# Mutational analysis of a minibinder against staphostatin B

The target was staphostatin B from *Staphylococcus aureus*.

Target sequence: MYQLQFINLVYDTTKLTHLEQTNINLFIGNWSNHQLQKSICIRHGDDTSHNQYHILFIDTAHQRIKFSSIDNEEIIYILDYDDTQHILMQTSSKQGIGTSRPIVYERLV

Starting binder sequence: MDRRLRRRFRRRLRRVFREFAEPGAIEFTDEDFEELLRRAEEAVARGMSLREFFRKVRRIFRAMVA

All structures and binding outcomes described here were computed by a prediction model rather than measured.

## 1. Glu27Tyr/Ala63Glu

In the starting binder, loop residue Glu27 formed a backbone hydrogen bond with target Thr99, and Ala63 in helix 3 rested against target Ile75. Glu27Tyr/Ala63Glu gave a better predicted binder, which became the parent sequence.

Tyr27 kept the backbone bond and added contacts with target Ser100 and Arg101. Glu63 still touched Ile75, and its longer, polar side chain formed a hydrogen bond with target Asn72. Elsewhere, binder Pro23 bonded to target Arg101 and binder Leu36 met target Ile97. Either mutation could have supplied the gain.

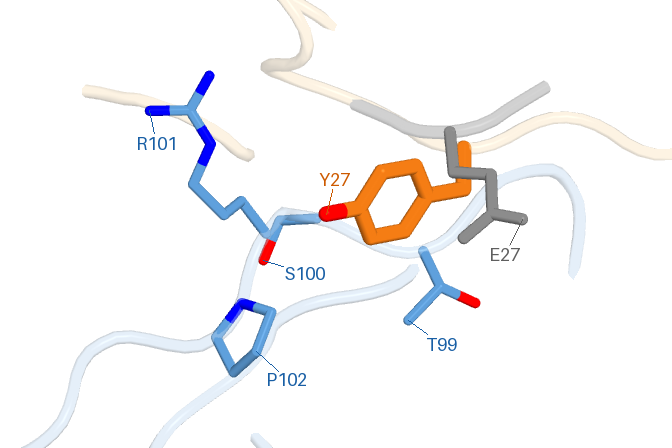
Glu27Tyr beside target Thr99, Ser100, Arg101 and Pro102, with the old side chain in gray, the new one in orange and target residues in blue. Dashes in these pictures mark polar contacts in a single prediction; the description keeps to bonds found in a majority of the models.

## 2. Tyr27Thr/Ile60Phe

Tyr27 lay against target Ser100 and Arg101, whereas Ile60 in helix 3 only grazed target Glu74, Ile75 and Ser93. According to the prediction, the Tyr27Thr/Ile60Phe variant bound far worse than the parent sequence.

Thr27 kept only the backbone bond. Phe60 pressed against the residues that isoleucine had grazed, but binder Glu63 left target Ile75, and binder Pro23 and Gly24 lost their hydrogen bonds to target Arg101. The bulky ring may have made its own contacts at the expense of the overall fit.

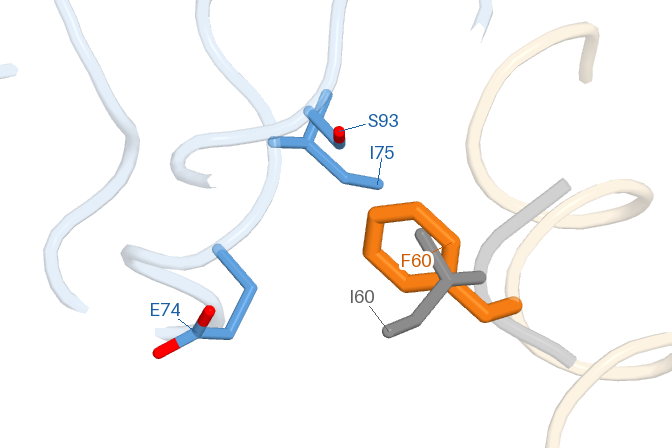
Ile60Phe beside target Glu74, Ile75 and Ser93.

## 3. Arg10Glu/Tyr27Asp

Arg10 in helix 1 had no persistent contact with the target, while Tyr27 touched target Ser100 and Arg101. The Arg10Glu/Tyr27Asp mutant was expected to bind about as well as the parent sequence, which was retained.

Asp27 gave up those contacts but preserved the backbone bond to target Thr99, and binder Met64 lost touch with target Ser93. The result suggested that an aromatic ring at position 27 was dispensable.

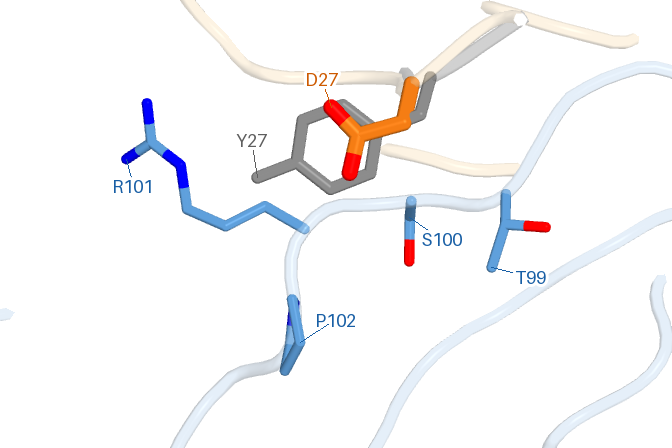
Tyr27Asp beside target Thr99, Ser100, Arg101 and Pro102.

## 4. Arg8Glu/Phe17Met/Glu63Ala

Arg8 and Phe17 in helix 1 made no lasting target contacts; Glu63 bonded to target Asn72 and touched Ile75. When Arg8Glu/Phe17Met/Glu63Ala was evaluated, the modelled binding was far looser than that of the parent sequence.

Ala63 still reached Ile75 but could not bond to Asn72. Binder Pro23, Gly24 and Phe28 lost contacts, although Ile26 and Tyr27 gained some. Removing the glutamate was a plausible cause, but the helix 1 mutations might also have disturbed the binder's own fold.

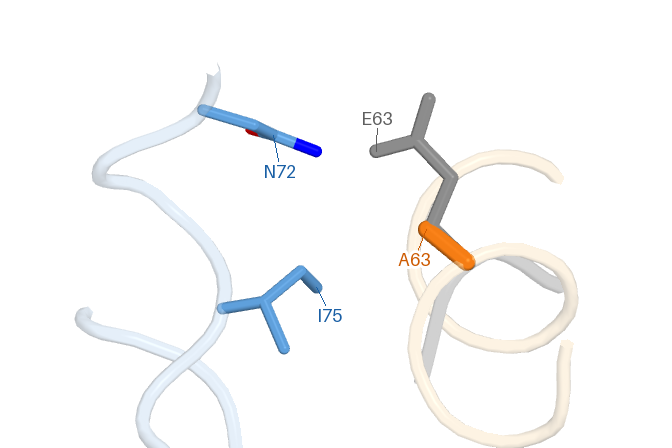
Glu63Ala beside target Asn72 and Ile75.

## 5. Tyr27Ala/Phe28Met/Met64Gln

In the binder loop, Tyr27 contacted target Ser100 and Arg101, and Phe28 covered target Gly98. Met64 in helix 3 lay along target Thr91, Ser92, Ser93 and Thr99. Given Tyr27Ala/Phe28Met/Met64Gln, the model expected greatly diminished binding relative to the parent sequence.

The variant could not be placed reliably on the target, so no new contacts could be assigned. Removing two aromatic rings while exchanging methionine for a polar amide probably stripped away too much nonpolar surface.

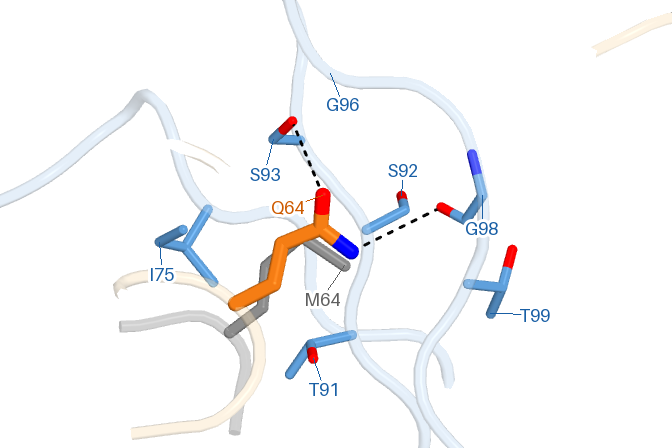
Met64Gln with target residues including Ile75, Thr91, Ser92 and Ser93.

## 6. Ala25Thr/Tyr27His

The backbones of loop residues Ala25 and Tyr27 paired with those of target Arg101 and Thr99, respectively. With Ala25Thr/Tyr27His, predicted affinity was lowered relative to the parent sequence.

Both pairings survived, but His27 lacked the tyrosine's packing, and binder Pro23 and Gly24 no longer bonded to target Arg101. Since aspartate had been tolerated at position 27, lost packing alone seemed an insufficient explanation. The branched Thr25 may have altered the loop's shape.

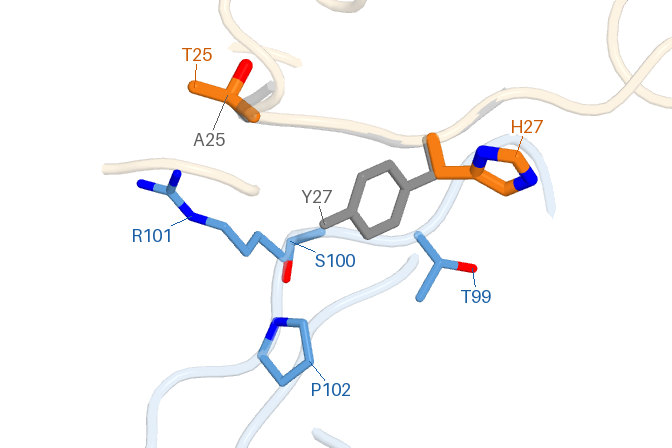
Ala25Thr/Tyr27His beside target Thr99, Ser100, Arg101 and Pro102.

## 7. Phe28Gln/Asp32Phe

Phe28 rested on target Gly98, while Asp32 in helix 2 bonded to that glycine's backbone and touched target Ile97. Phe28Gln/Asp32Phe gave a far worse predicted binder than the parent sequence.

No dependable binding geometry emerged. Glycine leaves its backbone accessible both to a flat ring and to a hydrogen bond partner, and exchanging the binder's aromatic and polar positions probably spoiled both interactions.

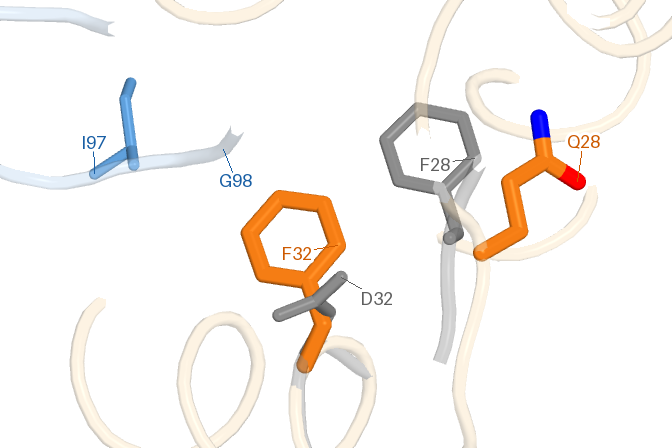
Phe28Gln/Asp32Phe near target Ile97 and Gly98, with the parent binder superimposed on the variant's pose.

## 8. Ile60Asn/Met64Asn

Ile60 made only glancing contact with the target, whereas Met64 lay against the target strand from Thr91 to Ser93. According to the prediction, the Ile60Asn/Met64Asn variant bound far worse than the parent sequence.

Its position on the target was uncertain. Asparagine is shorter and more polar than methionine and probably could not replace its packing. This agreed with variant 5, although neither variant changed Met64 alone.

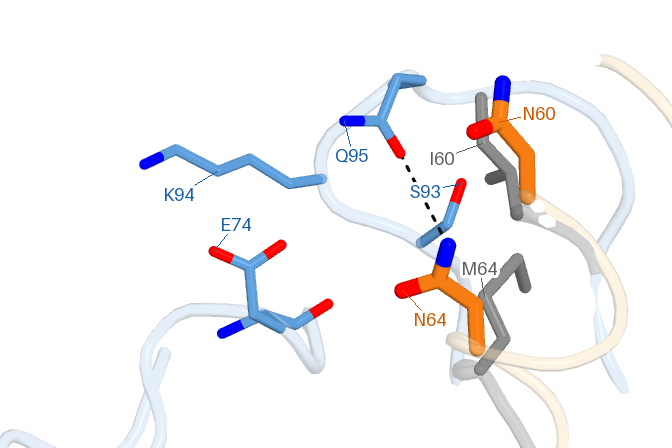
Ile60Asn/Met64Asn near target Glu74, Ser93, Lys94 and Gln95, with the parent binder superimposed on the variant's pose.

## 9. Ile60His/Glu63Tyr

Ile60 skimmed target Glu74, Ile75 and Ser93, and Glu63 engaged target Asn72 and Ile75. The Ile60His/Glu63Tyr mutant was expected to bind much less avidly than the parent sequence.

His60 contacted Glu74 and hydrogen-bonded to Ser93, but Tyr63 lost the Asn72 bond and scarcely reached Ile75. Binder Met64 no longer packed against target Thr91, and binder Pro23 and Gly24 released target Arg101. As in variant 2, a ring at position 60 may have shifted the binder, though losing Glu63 could also explain the result.

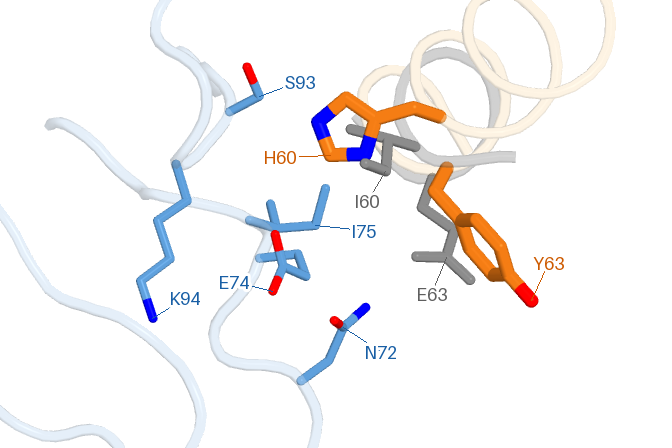
Ile60His/Glu63Tyr beside target Asn72, Glu74, Ile75 and Ser93.

## 10. Glu35Gln/Ile60Thr

Glu35 in helix 2 leaned on target Ile97, and Ile60 lightly brushed target Glu74, Ile75 and Ser93. When Glu35Gln/Ile60Thr was evaluated, the modelled binding was tighter than that of the parent sequence, and both mutations were carried forward.

The new residues made much the same contacts as the old, and binder Met64 lost contact with target Thr99, so the contacts did not explain the gain. A small polar residue may simply have suited the edge of the interface near Glu74.

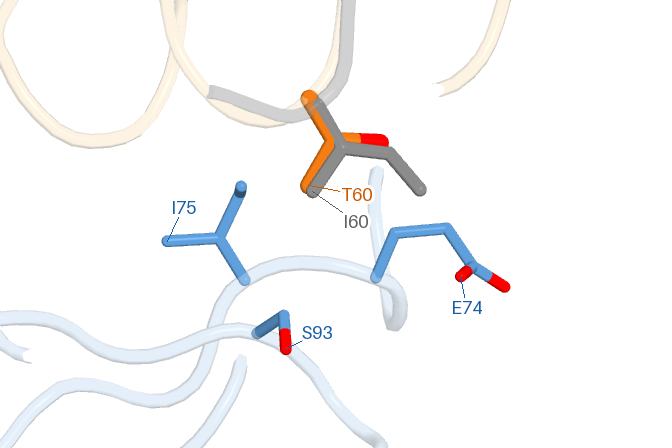
Ile60Thr beside target Glu74, Ile75 and Ser93.

## 11. Arg39Leu/Leu50Glu/Glu52Arg

Arg39 in helix 2 lay against target Gln95, while Leu50 and Glu52 in helix 3 had no consistent target contacts. Given Arg39Leu/Leu50Glu/Glu52Arg, the model expected improved binding, and this variant became the parent sequence.

Leu39 kept the Gln95 contact, and Glu50 and Arg52 remained outside the interface, leaving no obvious cause. Leucine may have offered similar packing with less flexibility, or the redistributed charges may have helped indirectly.

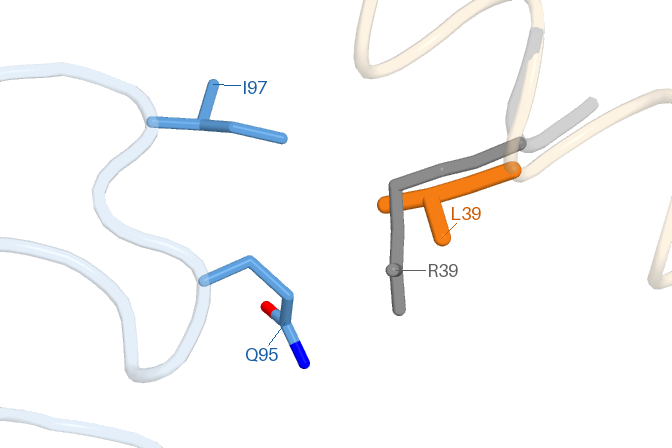
Arg39Leu beside target Gln95 and Ile97.

## 12. Gly24Tyr/Ile26Gln

In the binder loop, the Gly24 backbone bonded to target Arg101, and Ile26 sat against target Gly98. With Gly24Tyr/Ile26Gln, predicted affinity was sharply lowered relative to the parent sequence.

The model found no convincing arrangement for the complex. Glycine permits backbone angles that tyrosine disfavors, and glutamine lacks isoleucine's hydrophobic character, so either mutation could have unsettled the loop.

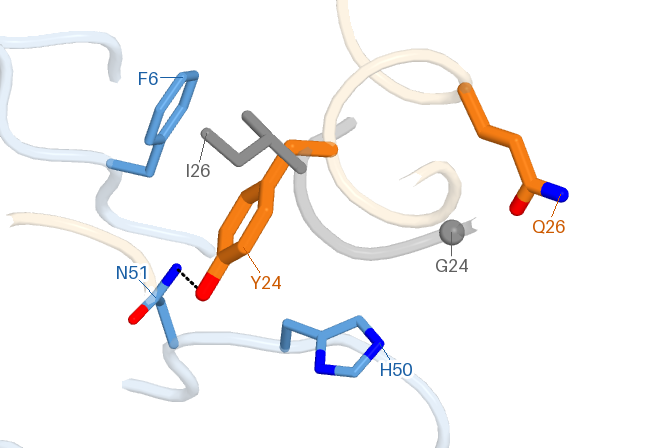
Gly24Tyr/Ile26Gln near target Phe6, His50 and Asn51, with the parent binder superimposed on the variant's pose.

## 13. Asp32Gly/Leu36Ile

Asp32 and Leu36 in helix 2 both contacted target Ile97, and Asp32 also bonded to the backbone of target Gly98. Asp32Gly/Leu36Ile gave a far worse predicted binder than the parent sequence.

Ile36 maintained its contact, but Gly32 lost the bond and hardly reached Ile97. Binder Phe28 and Gln35 also lost contacts, and new hydrogen bonds from binder Thr29 to target Gly96 and Ile97 did not compensate. Together with variant 7, this suggested that Asp32 helped hold the binder against the target loop.

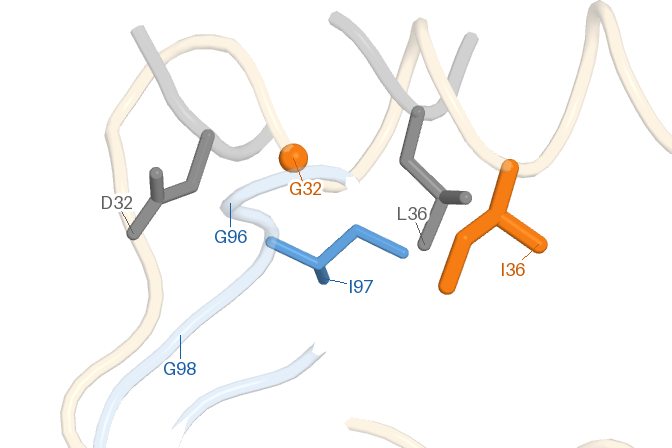
Asp32Gly/Leu36Ile beside target Gly96, Ile97 and Gly98.

## 14. Tyr27Glu/Gln35Glu

Tyr27 lay against target Ser100 and Arg101. In the current parent sequence, Gln35 touched target Ile97 and also bonded to the backbone of target Gln95. According to the prediction, the Tyr27Glu/Gln35Glu variant bound about as well as the parent sequence, which was retained.

Glu27 kept only the backbone bond to target Thr99, and Glu35 only the Ile97 contact. Both were the starting residues, which hinted that Glu63 and Thr60 mattered more to the earlier gains, although opposing effects could have cancelled here.

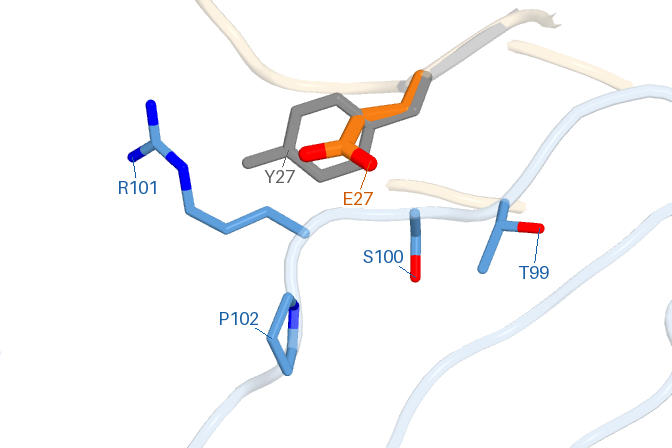
Tyr27Glu beside target Thr99, Ser100, Arg101 and Pro102.

## The resulting design and its interface

The best design was variant 11, carrying Glu27Tyr/Glu35Gln/Arg39Leu/Leu50Glu/Glu52Arg/Ile60Thr/Ala63Glu. It was predicted to bind far better than the starting binder, with a confidently modelled interface.

Final binder sequence: MDRRLRRRFRRRLRRVFREFAEPGAIYFTDEDFEQLLRLAEEAVARGMSERRFFRKVRRTFREMVA

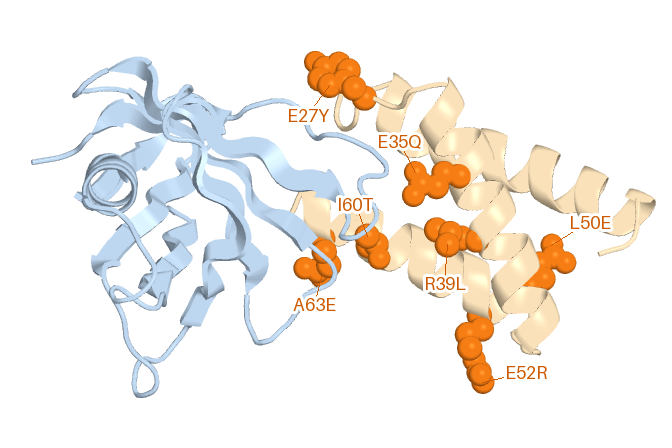
The final complex, with the target in pale blue, the binder in pale orange and side chains that differ from the start as orange spheres.

The predictions favored a binder that gripped the target loop from Gln95 to Arg101. Binder residues 23 to 25 and 27 supplied backbone hydrogen bonds, with tyrosine or an acidic side chain tolerated at 27. Hydrophobic Ile26, Phe28, Leu36 and Phe61 gathered around target Ile97 and Gly98, while Asp32 bonded to the Gly98 backbone. Binder Gln35 and Leu39 met target Gln95.

Against the target strands, the predictions favored a long nonpolar methionine at binder position 64, a small threonine at 60 and glutamate at 63, although the final model showed Glu63 touching target Ile75 without the Asn72 bond.

Because no mutation was tested alone, each preference remained an inference. The predictions favored avoiding rings at position 60, polar amides at 26, 28 or 64, larger residues at 24 or 25, and replacement of Asp32 or Glu63.